Target, the alpha subunit of Enterococcus phenylalanyl-tRNA synthetase (possibly a single domain): MGEEYIKKIYFIEETQNIEGSYVEVKTLFVYEDKEKAFLTFQNLSKKRTPFFGLILSEYKIKASESYFYQLLKRWAHLPADFYRTMTILNYQTLAEIKM

Starting nanobody: QVQLVESGGGLVQPGGSLRLSCAASGSISSNSIMGWYRQAPGKQRELVAHITRDGSTKYADSVKGRFTISRDNAKNTVYLQMNSLKPEDTAVYYCNEGLLLGPDESGRERIFRGSWGQGTQVTVSS

In silico complex, binder last:
Amino acid sequence: MGEEYIKKIYFIEETQNIEGSYVEVKTLFVYEDKEKAFLTFQNLSKKRTPFFGLILSEYKIKASESYFYQLLKRWAHLPADFYRTMTILNYQTLAEIKM
Amino acid sequence: QVQLVESGGGLVQPGGSLRLSCAASGSISSNSIMGWYRQAPGKQRELVAHITRDGSTKYADSVKGRFTISRDNAKNTVYLQMNSLKPEDTAVYYCNEGLLLGPDESGRERIFRGSWGQGTQVTVSS
Repeated sequence: MGEEYIKKIYFIEETQNIEGSYVEVKTLFVYEDKEKAFLTFQNLSKKRTPFFGLILSEYKIKASESYFYQLLKRWAHLPADFYRTMTILNYQTLAEIKM
Repeated sequence: QVQLVESGGGLVQPGGSLRLSCAASGSISSNSIMGWYRQAPGKQRELVAHITRDGSTKYADSVKGRFTISRDNAKNTVYLQMNSLKPEDTAVYYCNEGLLLGPDESGRERIFRGSWGQGTQVTVSS
């Protein structure tokens, strides 16, 4: 419960390029499993729509096991809490579809 | 959670001025970015200005030179000084607190738009 570990978590994020060098992100899906995340990303990319971009992101977070599973359980609610409550160590773009 | 309370809207004549305030409470991160967005009837919400905790600012082209954003970190409050107001500035103005997630490999900075205020009406009319 109190010990924290480095965890990898996979986000599929909708993007809007609105503010010069800024990109607004909005979480669409959250996965623990990298391969499931890639499959969902591939399926979404086939639909292609000209009004948003799509990013598959790997986030490295520092979290307890209980927090990590709460995050995965609750992502379908208001995802704003995830970015605010995660201790994000870094992230990288695994795949991207730009507008 | 972050809660936001806006104030300072109202009715003003063209050429007039207003000062908006937004007080934030709750857990404010070191990577917080706060700002003002506005939405006119029949239009999409658009960025007006934002300011980072260290004071870096960005303005929409339509307000540059007329509006000034500032923040008081001790009070967790941001202000928008609106001068030389025009009828096209009429809108509901929303305070937003979001998070800077850092730049990616291409140098783009990711922003998550977290919490929104309920909005304050600004009407510029004769």

The site centers on a target strand running from S21 to V25, which pairs backbone to backbone with binder CDR3 residues E109 and I111. Binder R110 forms a salt bridge with target E13 and hydrogen bonds to S57, Y59 and T93. Other CDR3 residues reach target Y91, E96 and a helix bearing A80, Y83 and R84, while CDR2 rests against target Y22.

All structures and outcomes here come from prediction, and none is measured. Numbering is sequential along each chain, without an antibody scheme. Mutations are always in the binder, and the parent is the best design so far.

## Variant 1

Mutating H to E at position 50, P to L at 103, G to Y at 107 and R to E at 113 gives a large predicted loss. No reliable pose emerges. The parent's H50 and R113 lie against target Y22 and E24, so an acid at 113 may be repelled by E24.

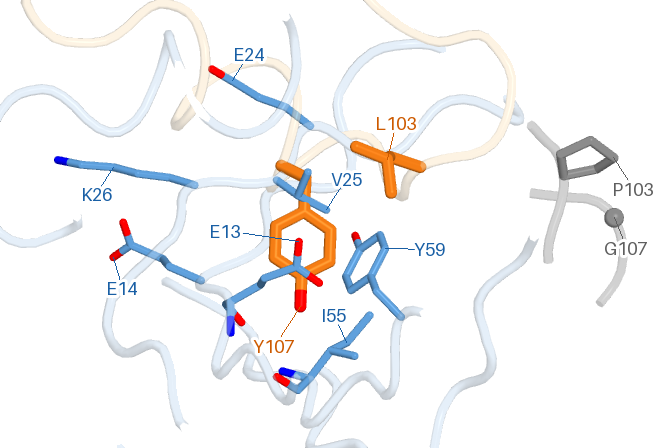
G to Y at 107 and P to L at 103 are overlaid on the parent's pose with target E13, E24 and Y59 (old side chains gray, new orange, target blue). Throughout, dashed lines are the polar contacts of just the one model drawn; the text counts only contacts that most of the models share.

## Variant 2

With L to H at position 101, R to K at 108, E to Q at 109 and R to Y at 113, the predicted effect is strongly negative. The binder cannot be placed with confidence. Possible costs include the nonpolar contact of L101 with target Y83 and the salt bridge from R108 to target E96.

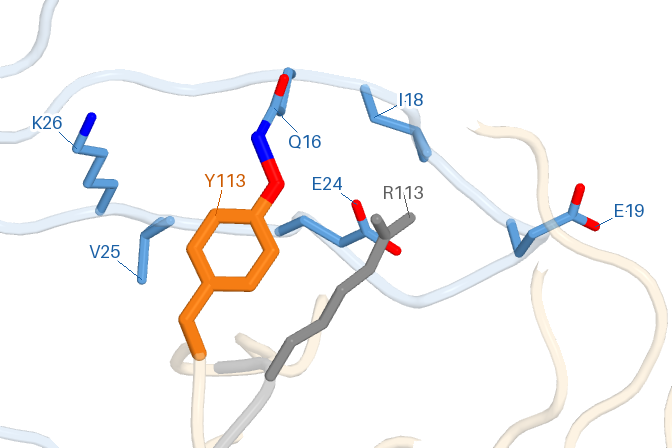
R to Y at 113 is shown with target I18, E19 and E24.

## Variant 3

The combination of E to F at position 105, G to P at 107, E to Q at 109 and R to V at 113 is inferior by the score. Its pose is uncertain. Binder E105 and G107 only graze the target, so proline may act by restricting the loop's shape.

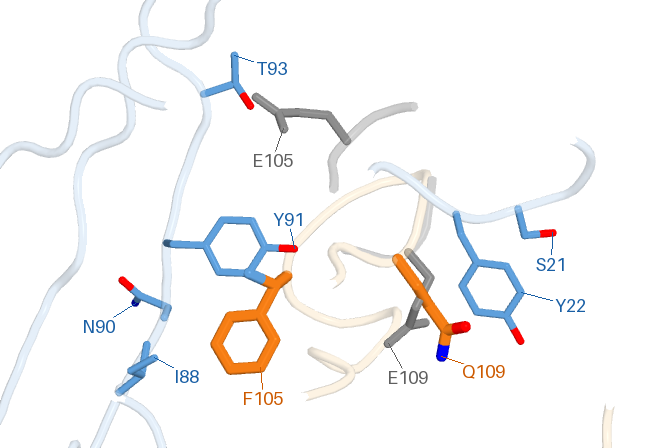
E to Q at 109 and E to F at 105 appear with target S21, Y22 and T93.

## Variant 4

E to K at position 109 with G to F at 114 comes out ahead in the prediction and becomes the parent. Binder K109 keeps the backbone bonds to target S21 and V23. Where glycine only brushed target R84, F114 covers P79, A80 and Y83 on the target helix. Binder L101 moves from target Y83 to I88 and Y91, and binder Y37 gains a hydrogen bond to target E24. The added aromatic packing is a plausible cause, although the charge reversal may contribute.

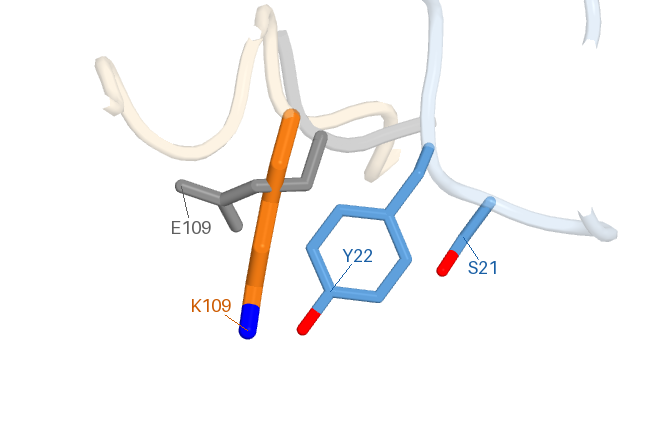
E to K at 109 is shown with target S21 and Y22.

## Variant 5

Changing S to Y at position 29, E to D at 97, R to D at 110 and R to N at 113 is predicted to be severely damaging. No dependable pose remains. The parent's E97, R110 and R113 form salt bridges with target R84, E13 and E24, respectively. The mutations shorten the first partner, reverse the charge of the second and neutralize the third.

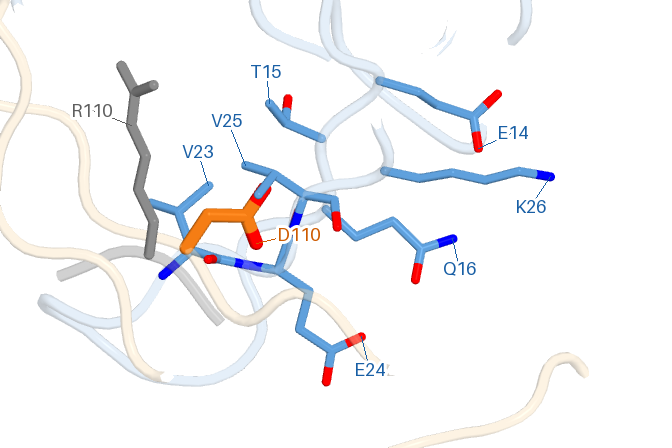
R to D at 110 is overlaid on the parent's pose with target E14, V23 and V25.

## Variant 6

G to M at position 102 and D to F at 104 together give a predicted loss. Binder M102 gains a backbone hydrogen bond to target Y91, and F104 spreads over target residues I88 to Y91, where aspartate touched Y91 alone. These added contacts do not explain the result.

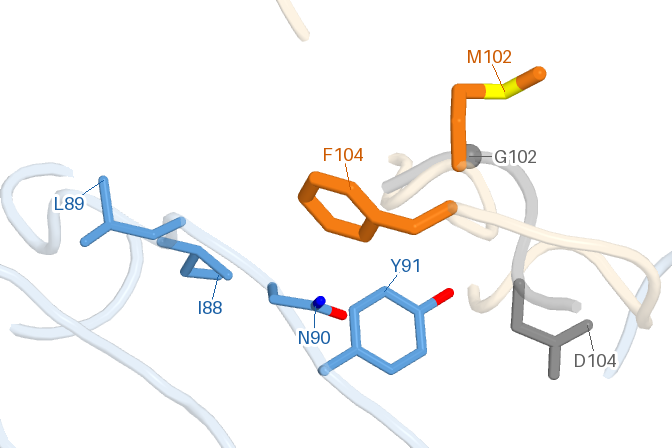
D to F at 104 and G to M at 102 are shown with target I88 to Y91, the old binder overlaid on the new pose.

## Variant 7

A variant with L to V at position 101, D to Y at 104, R to Q at 108 and F to M at 112 is far inferior by the score. Binder V101 trades target Y59, I88 and Y91 for Y83, and Y104 finds no lasting partner. Binder Q108 bonds to the backbone of target G20 but gives up the E96 salt bridge, while M112 still meets target V25 and Y83. The losses at 101, 104 and 108 could each matter.

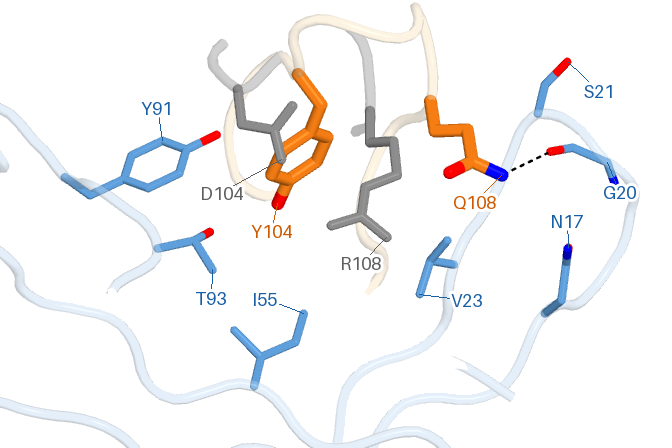
R to Q at 108 and D to Y at 104 appear with target G20, V23 and Y91.

## Variant 8

For K to N at position 58, G to M at 102 and S to D at 106, the predicted effect is positive, and all three are carried forward. Binder N58 adds a hydrogen bond to the backbone of target E19 while staying against Y22. The backbones of binder M102 and D104 bond to target Y91, and binder K109 bonds to target G20. These bonds may outweigh the placement of binder D106 near the like charge of target E96.

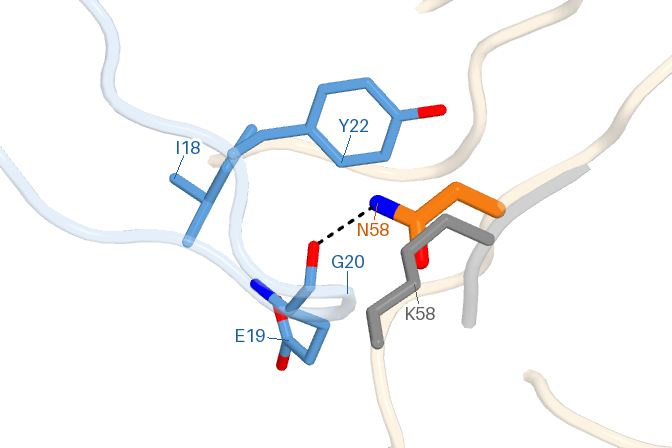
K to N at 58 is shown with target E19, G20 and Y22.

## Variant 9

I to V at position 33, P to G at 103 and G to S at 107 leave the design far behind in the prediction. All three original residues make only marginal contact. Binder G103 gains a backbone bond to target Y91, but M102 and D104 lose theirs, which suggests that the mutations disturb the loop's shape.

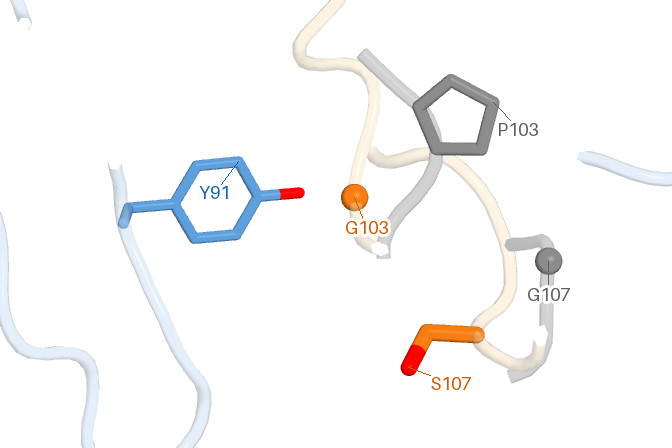
P to G at 103 and G to S at 107 appear with target Y91.

## Variant 10

A large predicted loss follows D to Y at position 104, R to V at 108, F to P at 112 and S to G at 115. The model settles on no trustworthy pose. The parent's F112 nests among target F11, E13, V25, Y59 and Y83, a space proline is unlikely to fill. The side chains that bond to target E96 and R84, at binder 108 and 115, are also removed.

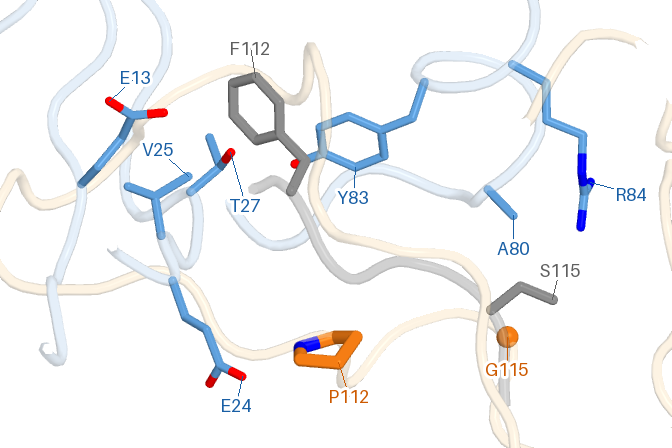
F to P at 112 and S to G at 115 are overlaid on the parent's pose with target V25, Y83 and R84.

## Variant 11

The predicted effect of L to G at position 100, E to P at 105 and R to H at 108 is strongly negative. Placement is again unreliable. Glycine cannot cover target Y22 as leucine does, and proline cannot reproduce the hydrogen bond to target T93. Histidine, short and mostly neutral, is probably a poor partner for target E96.

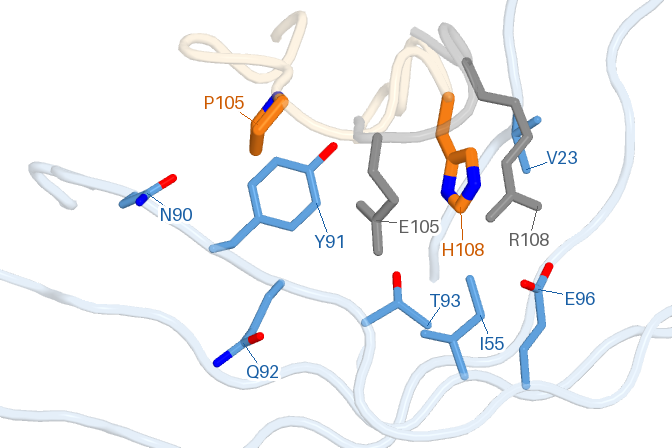
R to H at 108 and E to P at 105 appear with target V23, T93 and E96.

## Variant 12

With L to F at position 101, E to L at 105 and F to I at 112, the design comes out behind in the prediction. Binder F101 adds target Y83 to its contacts, but L105 loses the bond to target T93. Binder I112 keeps only target V25 and Y83, suggesting that it fills this space less well than a ring.

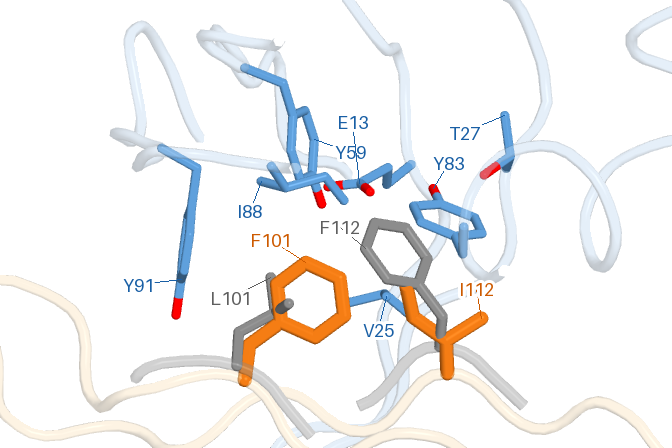
F to I at 112 and L to F at 101 appear with target V25, Y59 and Y83.

## Variant 13

L to I at position 101 with P to F at 103 is predicted to be highly damaging. No pose is well supported. Isoleucine branches closer to the backbone and may fit leucine's place among target Y59, I88 and Y91 poorly, or the loop may depend on its proline.

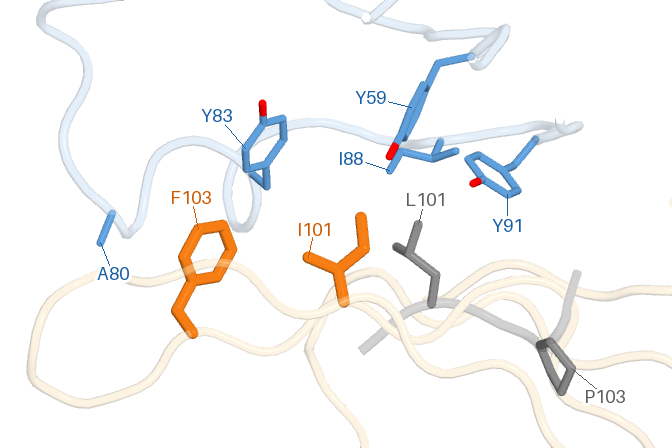
L to I at 101 and P to F at 103 appear with target Y59, I88 and Y91.

## Variant 14

Mutating I to V at position 33, L to Y at 99 and I to L at 111 produces a large predicted loss. Binder Y99 settles against target Y83. Binder L111 keeps the strand pairing, but both it and V33 lose touch with target Y22. Hydrogen bonds to target E19, G20 and E24 also disappear, consistent with a looser fit along this edge.

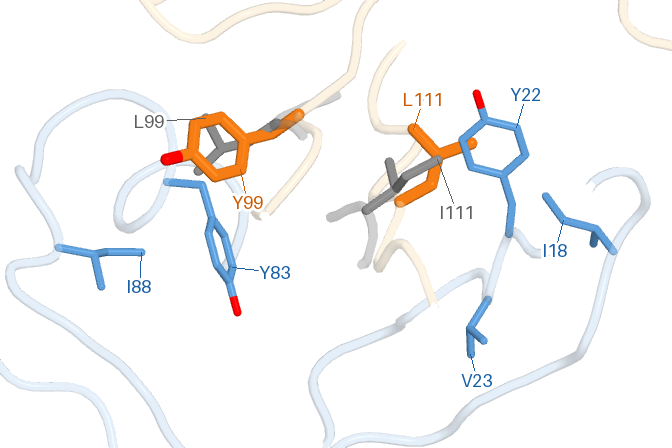
I to L at 111 and L to Y at 99 appear with target Y22, V23 and Y83.

## Variant 15

N to D at position 58 with R to Y at 110 is markedly inferior by the score. Binder D58 bonds to target Y22 in place of the E19 backbone. Binder Y110 contacts target V23, V25, I55 and E96 but loses arginine's salt bridge to E13 and hydrogen bonds to S57, Y59 and T93. A neutral ring probably cannot replace that polar network.

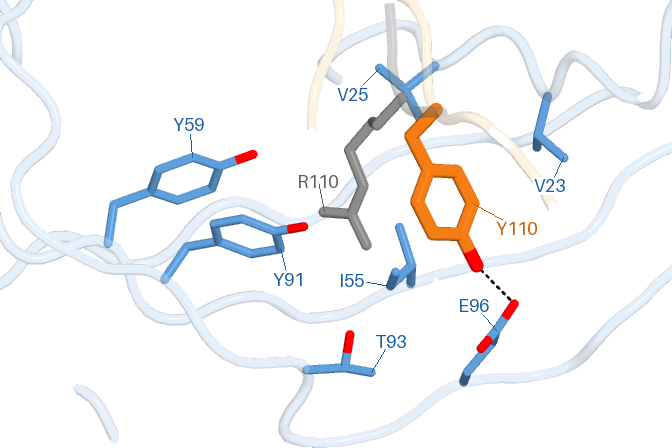
R to Y at 110 is shown with target V25, I55, Y59 and E96.

## Variant 16

Y to L at position 59, L to Q at 99, D to F at 104 and R to Y at 113 are together predicted to be advantageous, giving a new parent. Binder L59 and Q99 make little or no contact. Binder F104 leaves target Y91 for V23, I55 and T93, a largely nonpolar patch different from the one it occupies in variant 6. Binder Y113 gives up the salt bridge with target E24 but lies against both E24 and I18. The new packing may explain the gain, although both aromatic mutations also occur in losing combinations.

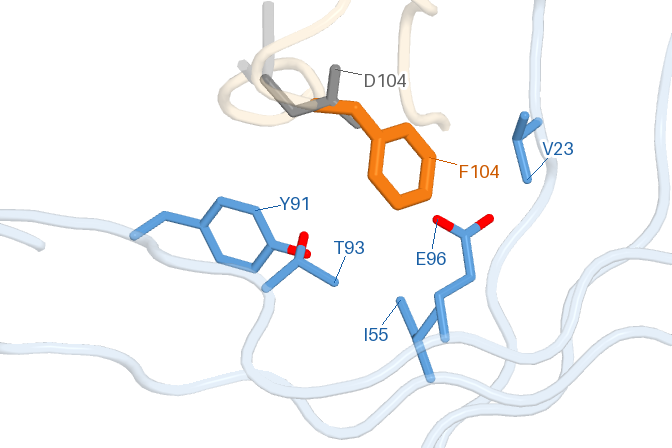
D to F at 104 is shown with target V23, I55 and T93.

## Variant 17

Combining N to D at position 58, I to G at 111, F to H at 112 and Y to R at 113 gives a large predicted loss. The pose shifts, and binder D58 leaves target E19 and Y22. Binder G111 retains the backbone pairing without covering target Y22, H112 loses target A80 and Y83, and R113 loses target I18. Strand pairing appears insufficient without the side chains around it.

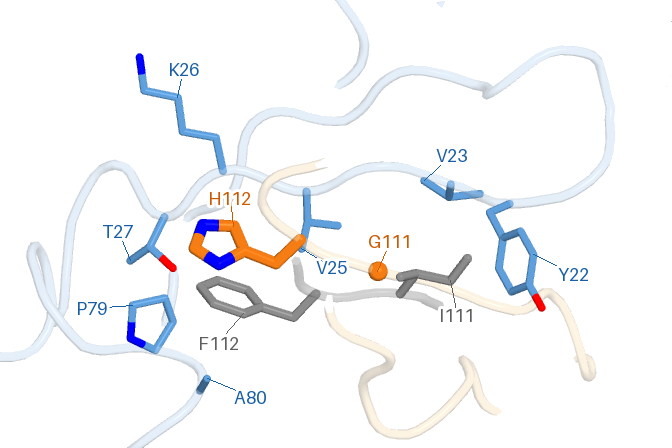
F to H at 112 and I to G at 111 appear with target Y22, V25 and A80.

## Final design and target preferences

The best design is variant 16, which includes the mutations of variants 4 and 8. It is far superior to the start by the score, and its interface is predicted with confidence.

Final sequence: QVQLVESGGGLVQPGGSLRLSCAASGSISSNSIMGWYRQAPGKQRELVAHITRDGSTNLADSVKGRFTISRDNAKNTVYLQMNSLKPEDTAVYYCNEGQLLMPFEDGRKRIFYFSWGQGTQVTVSS

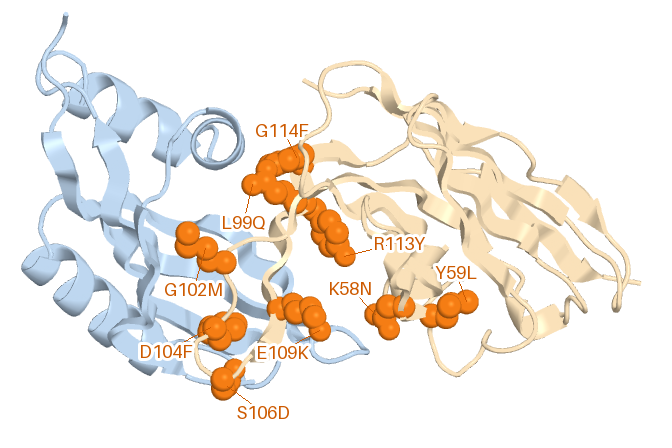
The whole final complex shows the target in pale blue, the binder in pale orange and the side chains changed from the start as orange spheres.

The predictions favor a CDR3 that pairs with target S21 to V25 through binder positions 109 and 111, with I111 and L100 covering target Y22. They favor arginine at binder 110 for target E13 and Y59, arginine at 108 for target E96, and glutamate at 97 for target R84. The best design also has asparagine at 58, bonded to the backbone of target E19.

Around this core, the predictions favor large nonpolar or aromatic side chains. Binder L101, F112 and F114 cover the target helix around Y83, and M102 meets target I88 to Y91. Depending on the accompanying mutations, binder F104 can occupy the target patch at V23 and I55, and Y113 can reach target I18.

The predictions argue against replacing binder L101, R108, R110, I111 or F112, altering P103 or G107 in the loop, or placing an acid at 58 near target E19. Because every variant changes several residues, these preferences are inferred from combinations, and none is established for a single mutation.